# Mutating an antibody Fv against DNA polymerase V

The surface this antibody Fv covers on DNA polymerase V from Enterobacterales consists of one face of a helix, the strands beside it and several loops. Charged side chains lie among hydrophobic and aromatic ones. All structures and binding outcomes here were computed from models of the complex, and none was measured.

Target sequence, possibly a single domain: MARIDDIHNAFNDSIKVEPSGRRTVATTDFVRELHRHNHDFSLREANIWIEHYQCCFRDITPHEGEARIFYLMNMGYVR

Starting Fv: VH: EVQLVQSGAEVKKPGASVKVSCKASGYTFTDYFMHWVRQAPGQGLEWIGYIQPYKGFTTYRRKFQGRVTMTADTSTSTVYMELSSLRSEDTAVYYCARLDRRNYRLDYWGQGTLVTVSS VL: DVQVTQSPSSLSASVGDRVTITCRSSQSLTDYDGNSAVSWYLHKPGKAPQLLIYEASNRASGVPDRFSGSGSGTDFTLTISSLQPEDFATYYCQQLWDFPFTFGQGTKVEIK

In silico complex, binder last:
């Protein structure tokens, strides 16, 4: 029914909570969760989705390429 | 080198619309968000919103919702901001600015476009 | 909306002076790791704003080390350790914690 809910659910399922309490998302994990919800995103599309819908984040990836790691500072969404 | 080059100054009457362009060069246009900020005479900086050029995602500050439209042309690496139903208080210098997503900072700015709304 | 308020609104200073500008927000801009979503800009008439500080304390590329940022939670500070002739300008803080990404009202630094 609500397709946006599926994408947000896949995103939430891909969030990892570190022992410090820090919340991160690896784009590879998000794409995998999206696939489980019948959404075929490229890494770039997944990155752009995160960058738009998350109001406060940092890209903490130590390498080049589209497989990113995002640190979520504020869990707010674009409305 | 990164450059953001904006269109020239505009003079408009109240009730009209204005469309300001911002042409980007020196980086992968669709990888970065483009923000718009304005400054009215004697006032501070005011955030308007942004567009993501690849998908056309936009977020607008509530006071501009319904009057502002941002678009992108990836073939020319150009972002447009259109403001409709102009009022005298819309007189301002309008800036585009690129967001560096790795550090969440507005690192490169256009030169500004003066829009004057007068009867 | 997150509100940010700068203090002072203006100040007069001489070359060589230490200048401190504060930015106070209506809610915390700092996460549990201590990272803060605050930037500082320098703006001169007829020119585009110039990013000075991001993440509350990191100098942008090419920014002289006399500029420093500090603070956490709701209180943030821009410091110019020894004011130079090119530093007379208006300074803005901006929060990037939540939409809309609001600016402070500005602090004009004038030559005495």
């Amino acid at each position: 029914m609500a397709r946006i809910d599926d994408i947000h659910n896949a995103f939430n399922d891909s969030i990892k909570v570190e022992p410090s309490g820090r919340r991160t998302v690896a784009t590879t994990d998000f794409v995998r969760e999206l696939h489980r919800h019948n959404h075929d995103f490229s890494l770039r599309e997944a990155n752009i989705w995160i960058e738009h819908y998350q109001c406060c984040f940092r890209d903490i990836t130590p390498h080049e390429g589209e497989a990113r790691i995002f640190y979520l500072m504020n869990m707010g969404y674009v409305r | 080198e990164v450059q953001l080059v904006q269109s020239g100054a505009e003079v408009k009457k109240p009730g009209a619309s204005v469309k300001v362009s911002c042409k980007a060069s020196g980086y992968t246009f669709t990888d970065y968000f483009m923000h718009w900020v304005r400054q009215a005479p004697g006032q501070g900086l005011e955030w308007i919103g942004y567009i993501q050029p690849y998908k056309g995602f936009t977020t607008y500050r509530r006071k501009f919702q319904g009057r502002v439209t941002m678009t992108a042309d990836t073939s020319t690496s150009t972002v447009y901001m259109e403001l409709s139903s102009l009022r005298s208080e819309d007189t301002a210098v309008y800036y585009c600015a690129r967001l560096d997503r790795r550090n969440y900072r507005l690192d490169y700015w256009g030169q500004g476009t003066l829009v004057t709304v007068s009867s | 909306d997150v509100q940010v308020t700068q203090s002072p609104s203006s100040l007069s200073a001489s070359v060589g002076d230490r200048v401190t500008i504060t930015c106070r927000s209506s809610q915390s801009l700092t996460d549990y790791d201590g990272n803060s979503a605050v930037s500082w800009y320098l703006h001169k008439p007829g020119k585009a704003p110039q990013l000075l500080i991001y993440e509350a304390s990191n100098r942008a590329s090419g920014v002289p080390d006399r500029f420093s940022g500090s603070g956490s939670g709701t209180d943030f500070t821009l410091t110019i350790s020894s004011l130079q002739p090119e530093d007379f300008a208006t300074y803005y803080c901006q929060q990037l914690w939540d939409f809309p990404f609001t600016f402070g009202q500005g602090t004009k630094v004038e030559i005495k």

Numbering is sequential along each chain and follows no antibody scheme. Binder residues are marked VH or VL, and unmarked residues belong to the target.

At the start, CDR-H1 and CDR-H2 covered the helix from R44 to H52, CDR-H3 reached E51, C55, F57 and D59, and VL met strand and loop residues including R22, R58, Y71 and M73. Each mutant was built from and compared with the best design so far, called the parent.

## VH F57H/VL F99M

The VH F57H/VL F99M substitutions were predicted to reduce affinity sharply. In the parent, VH F57 in CDR-H2 lay against I48 and H52, and VL F99 in CDR-L3 against C55 and V78. Histidine is more polar than phenylalanine and methionine more flexible, so either patch may have suffered, but the mutant could not be placed reliably on the target.

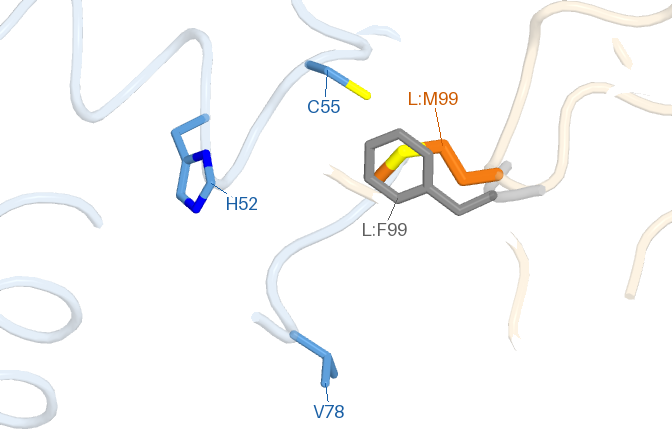
VL F99M is shown near target H52, C55 and V78, with the old side chain gray, the new one orange and target residues blue. Each close-up shows one of several predicted models, with close polar atoms joined by dashes; the discussion ignores those that don't recur across predictions.

## VH F57H/VL W97M

Grafting VH F57H/VL W97M onto the parent greatly loosened its predicted grip. VL W97 in CDR-L3 had covered C56, M73 and N74, with its backbone hydrogen-bonded to N74. Methionine lacks that broad ring, but with no dependable model and VH F57H present again, its share of the loss was unclear.

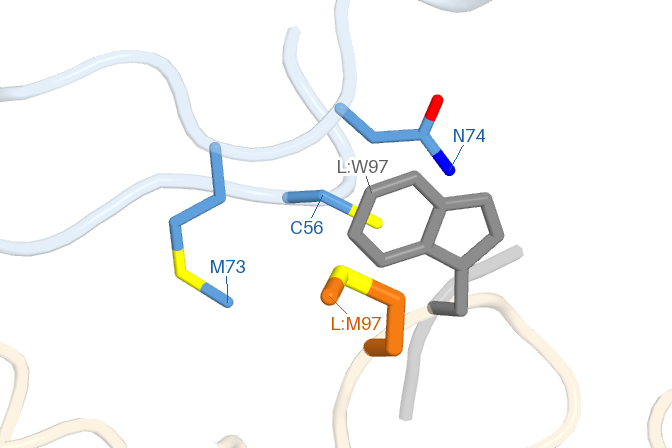
VL W97M is shown beside target C56, M73 and N74.

## VH F33L/VH R101Q

The VH F33L/VH R101Q mutant looked like a large step backward in predicted binding. VH F33 in CDR-H1 had rested on E51 and H52, while VH R101 in CDR-H3 formed salt bridges with E51 and D59. No convincing binding mode emerged. Removing both a ring and a positive charge around E51 was a plausible cause.

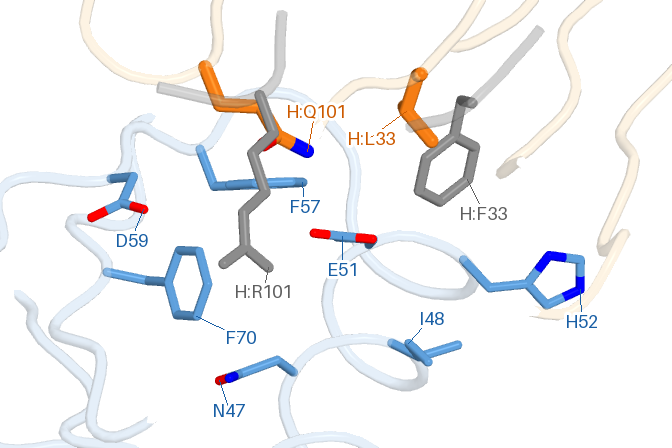
VH F33L/VH R101Q is shown among target N47, I48, E51, H52, F57, D59 and F70.

## VH R102K/VH Y104I

After VH R102K/VH Y104I, both in CDR-H3, the Fv was expected to bind more loosely. The lysine stayed against D59 and added hydrogen bonds to the backbones of D59 and T61, though it remained near positive R68. The isoleucine touched C56 and target F57 but lost the tyrosine's hydrogen bond to the C55 backbone, and VH R101 stopped packing against E51. The losses apparently outweighed the gains.

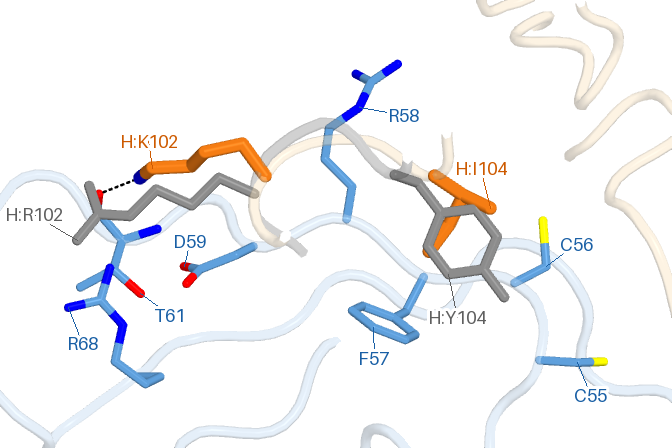
VH R102K/VH Y104I is shown with target C55 through D59, T61 and R68.

## VH Y54H/VL D98I

For VH Y54H/VL D98I, the computed binding outlook was strongly negative. VH Y54 in CDR-H2 had leaned on R44 and I48, whereas VL D98 in CDR-L3 only grazed C55 and N74. A smaller ring may have covered the helix less well, although the model was too uncertain to implicate either mutation.

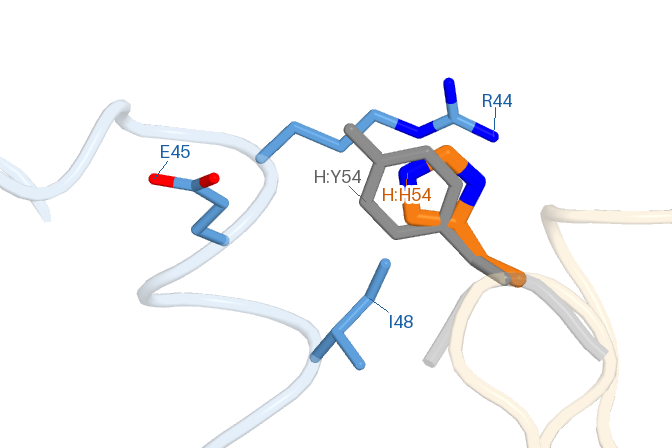
VH Y54H is laid onto the parent's pose beside target R44, E45 and I48.

## VH F57K/VL F99M

VH F57K/VL F99M appeared to impair modelled binding severely, and gave no trustworthy complex. Lysine put a charge where a ring had met I48 and H52, while methionine again replaced the ring against C55 and V78. Because VL F99M had also accompanied VH F57H, the two positions' effects remained entangled.

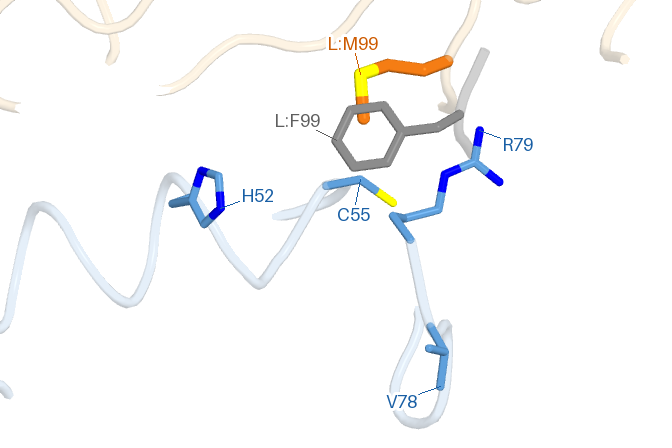
VL F99M is shown with target H52, C55, V78 and R79.

## VL E55W/VL D98A

The VL E55W/VL D98A substitutions enhanced predicted affinity, and this mutant became the parent. In CDR-L2, the glutamate's salt bridge to R58 gave way to tryptophan packing against R58 and M73. VL A98, like the aspartate, only brushed C55 and N74. Elsewhere, VH Y104 gained contact with C56, and VH R101 no longer sat close to R68.

An indole can lie along both arginine and methionine, which may have repaid the lost ion pair. Removing the aspartate's charge could also have helped.

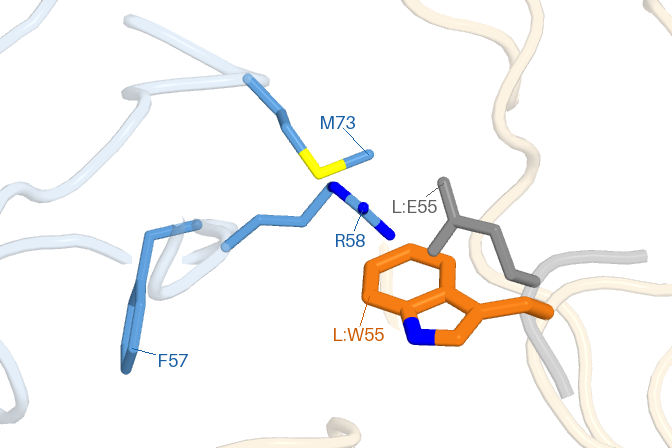
VL E55W is shown beside target F57, R58 and M73.

## VH Y50Q/VH T58Y

Introducing VH Y50Q/VH T58Y into the new parent's CDR-H2 greatly weakened its predicted grip. VH Y50 had pressed against H52 and hydrogen-bonded to both its side chain and backbone, while VH T58 scarcely reached it. Glutamine may not have reproduced that fit, or the added tyrosine may have crowded it. No reliable structure settled the question.

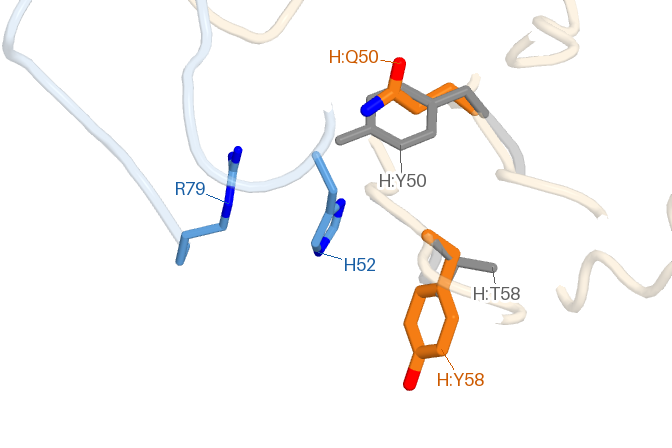
VH Y50Q/VH T58Y is laid onto the parent's pose near target H52 and R79.

## VH F33Y/VL W55M

The VH F33Y/VL W55M mutant looked like a major setback in the predictions. VH Y33 gained a hydrogen bond to E51 but gave up packing against H52, and VL M55 kept no stable hold on R58 or M73. The Fv shifted and made some new contacts, but VH Y50 and VH Y104 lost their hydrogen bonds to the target backbone. A new hydrogen bond did not guarantee a better interface.

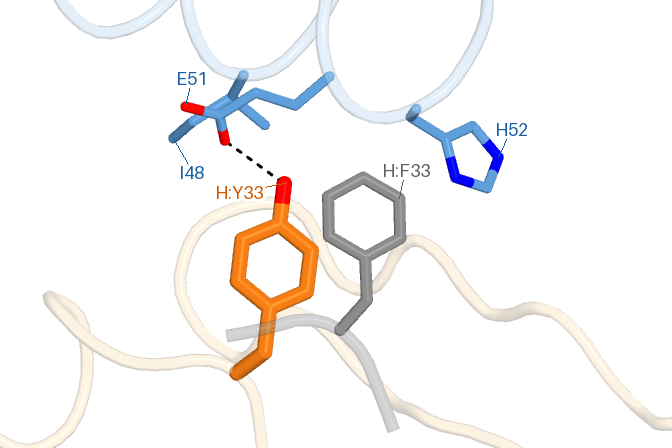
VH F33Y is shown with target I48, E51 and H52.

## VH F57I/VH R101N

After VH F57I/VH R101N, binding was predicted to be much looser. In this parent, VH F57 spanned I48, W49 and H52, while VH R101 lay against E51 and target F57 and hydrogen-bonded to the E51 backbone. The shorter replacements probably lacked that reach, though their placement remained uncertain.

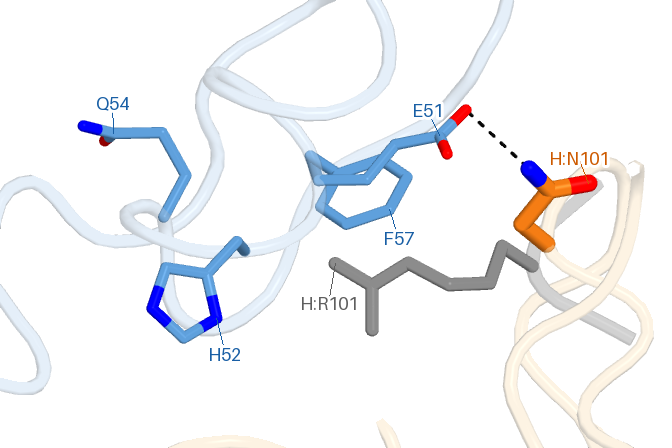
VH R101N is shown near target E51, H52, Q54 and F57.

## VH D31Q/VH Y104M

The modelled outlook for VH D31Q/VH Y104M was very poor. Neutral glutamine in CDR-H1 lost the aspartate's salt bridge to R44. Methionine only skimmed C55 and target F57, where tyrosine had bonded to the C55 backbone and covered C56 and target F57. New hydrogen bonds from VH R101 and a salt bridge from VH R102 to E51 apparently did not compensate.

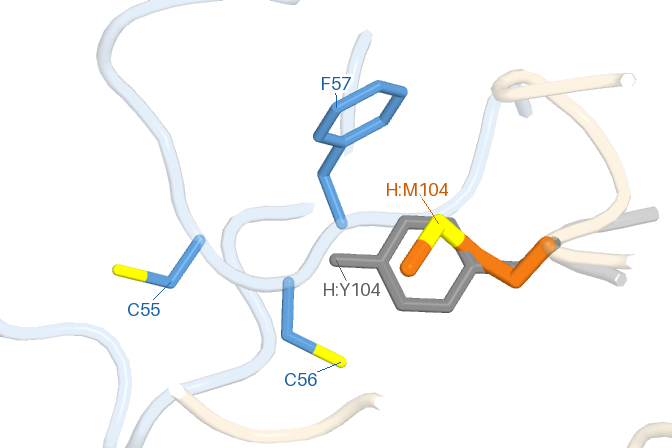
VH Y104M is shown beside target C55, C56 and F57.

## VH T30W/VL F99V

VH T30W/VL F99V appeared to damage predicted binding badly. In CDR-H1, tryptophan replaced the threonine's hydrogen bond to R44 with packing. The small valine met Y77 instead of C55 and R79. VH Y50 also lost its bond to the H52 backbone, and VL N35 its contact with R58, suggesting a disturbance beyond the mutated sites.

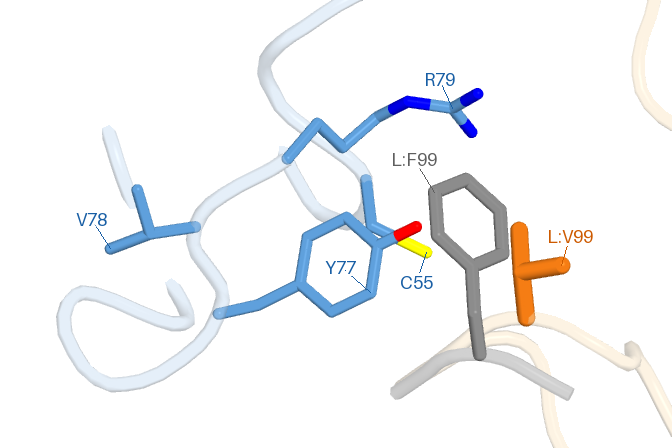
VL F99V is shown with target C55, Y77, V78 and R79.

## VH F57Y/VL F101L

The VH F57Y/VL F101L substitutions raised predicted affinity, and both were carried forward. Tyrosine kept an aromatic ring against I48, W49 and H52, with no new hydrogen bond to the target. In CDR-L3, leucine only grazed C55, where phenylalanine had packed. These contacts did not explain the gain, and neither mutation could be credited alone.

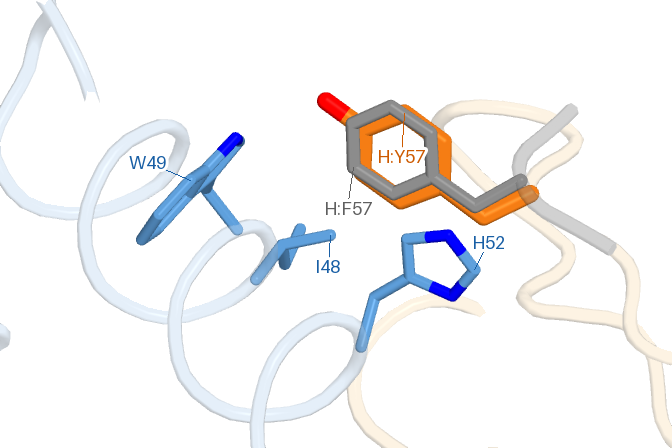
VH F57Y is shown against target I48, W49 and H52.

## VH T30N/VL L101V

Grafting VH T30N/VL L101V onto this parent loosened its computed grip drastically. Asparagine, although polar, did not keep the hydrogen bond to R44, and VH Y54 also lost contact with that arginine. Valine gave up the leucine's faint touch on C55. Holding R44 may have depended on threonine's particular geometry.

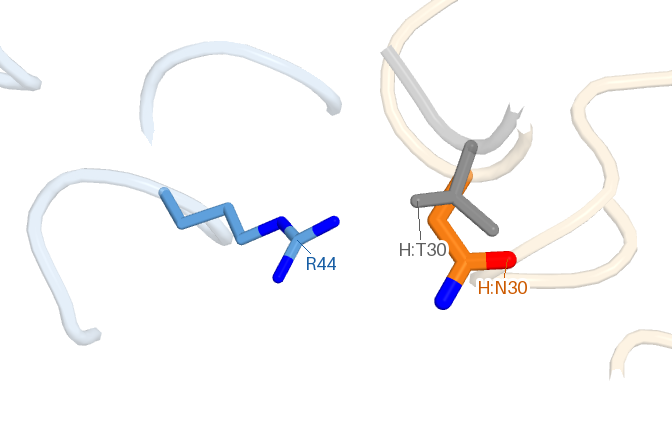
VH T30N is shown beside target R44.

## VH R101N/VH R102A

The VH R101N/VH R102A mutant looked far worse in modelled binding. Alanine removed a positive charge near R68, which should have eased repulsion. However, asparagine lost the packing and salt bridge between VH R101 and E51, and the Fv changed position. That anchor probably mattered more than any relief.

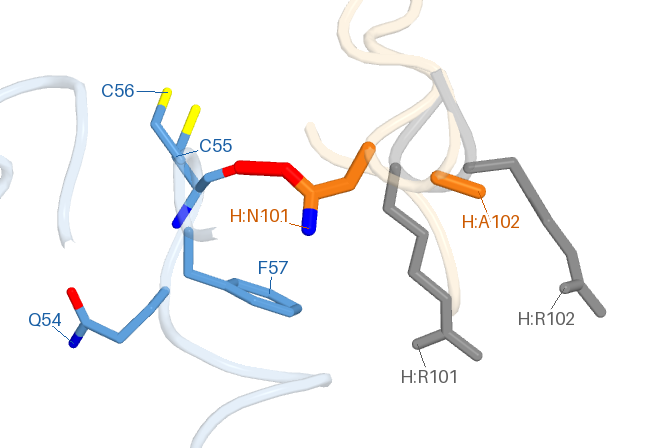
VH R101N/VH R102A is shown near target Q54, C55, C56 and F57, with the parent laid onto the mutant's pose.

## VH R101T/VH R102G

After VH R101T/VH R102G, the Fv was expected to bind far more weakly, and it found no well-defined position. Short, neutral threonine could not replace the salt bridge to E51. Glycine removed the charge near R68 but may also have made CDR-H3 too flexible.

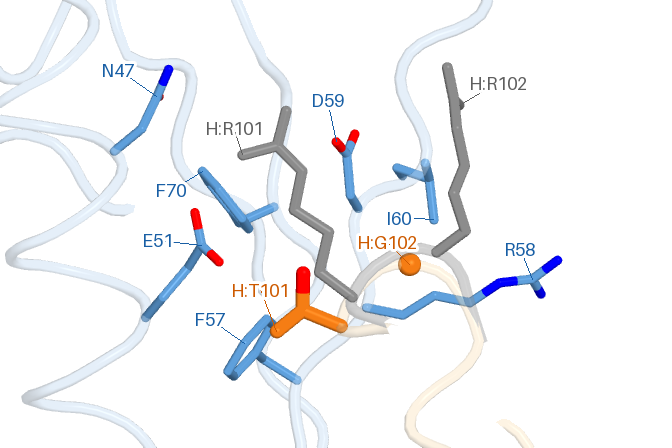
VH R101T/VH R102G is laid onto the parent's pose among target residues including E51, F57 and D59.

## VH T30W/VL W97L

For VH T30W/VL W97L, the predicted binding outlook was negative. VH W30 hardly reached R44, and both the threonine's hydrogen bond and the VH Y54 contact with that arginine disappeared. VL L97 still met C56 and M73 and kept its backbone hydrogen bond to N74, but no longer packed against N74. Leucine thus seemed a partial substitute for the larger ring.

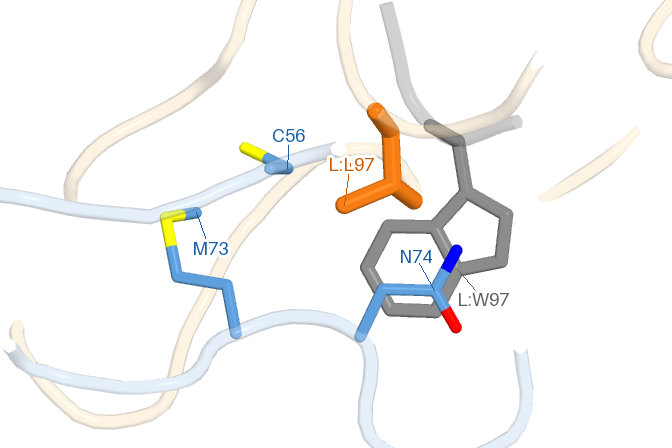
VL W97L is shown with target C56, M73 and N74.

## VH T59V/VH Y104R

VH T59V/VH Y104R appeared to impair computed binding. Valine in CDR-H2 remained at the fringe of H52. Arginine hydrogen-bonded to the C55 backbone and reached M73, but abandoned the tyrosine's packing across C55, C56 and target F57. Despite a new salt bridge from VL D31 to R58, VL W55 lost M73, VL Y32 lost G21, and VH Y50 lost its bond to the H52 backbone. The ring probably suited this patch better.

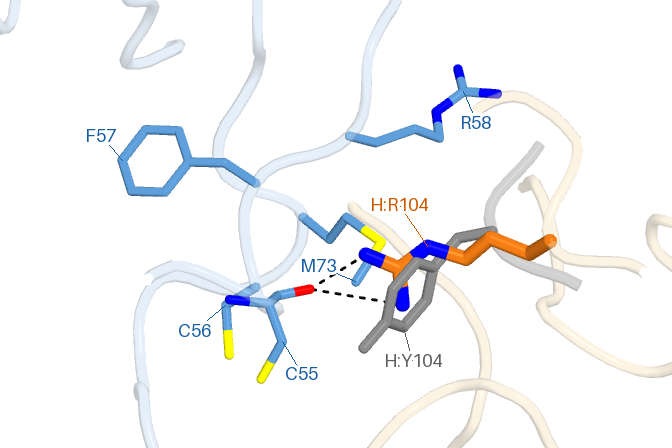
VH Y104R is shown near target C55, C56, F57, R58 and M73.

## The resulting design

The best design combined VH F57Y with VL E55W/D98A/F101L. It was predicted to bind far better than the starting Fv, with moderate confidence in the modelled interface.

Final Fv: VH: EVQLVQSGAEVKKPGASVKVSCKASGYTFTDYFMHWVRQAPGQGLEWIGYIQPYKGYTTYRRKFQGRVTMTADTSTSTVYMELSSLRSEDTAVYYCARLDRRNYRLDYWGQGTLVTVSS VL: DVQVTQSPSSLSASVGDRVTITCRSSQSLTDYDGNSAVSWYLHKPGKAPQLLIYWASNRASGVPDRFSGSGSGTDFTLTISSLQPEDFATYYCQQLWAFPLTFGQGTKVEIK

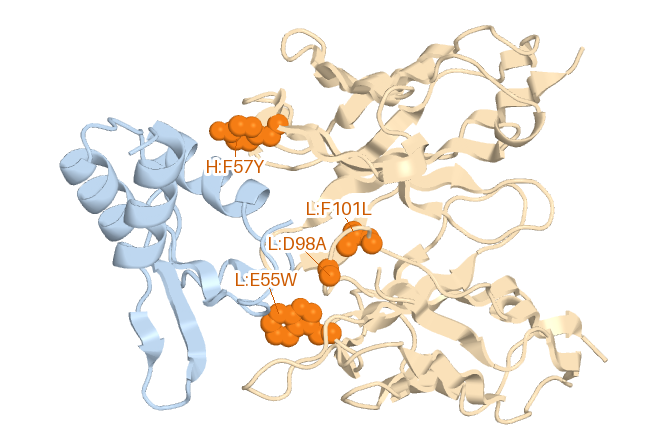
The whole final complex is shown with the target pale blue, the binder pale orange and side chains that differ from the start as orange spheres.

## What this target wants from a binder

Because mutations came in pairs, preferences at single positions are inferences. Along the helix, the predictions favored aromatic cover of I48 and H52 by VH F33, VH Y50, VH Y54 and tyrosine or phenylalanine at VH 57. They also favored well-placed partners for the helix's charges: VH T30 and VH D31 for R44, and the long, positive VH R101 for E51.

Over the strands and loops, they favored broad rings: VH Y104 across C55, C56 and target F57, VL W55 on R58 and M73, VL W97 on C56, M73 and N74, and VL F99 on C55, Y77 and R79. Smaller side chains were accepted at the margins, as VL A98 and VL L101. The salt bridges from VH K55 to E45 and VL D33 to R22 persisted, but their value went untested.

The predictions argued against replacing the central rings with smaller, flexible or charged side chains, shortening VH R101, or disturbing the partners of R44, even when new polar contacts appeared in exchange.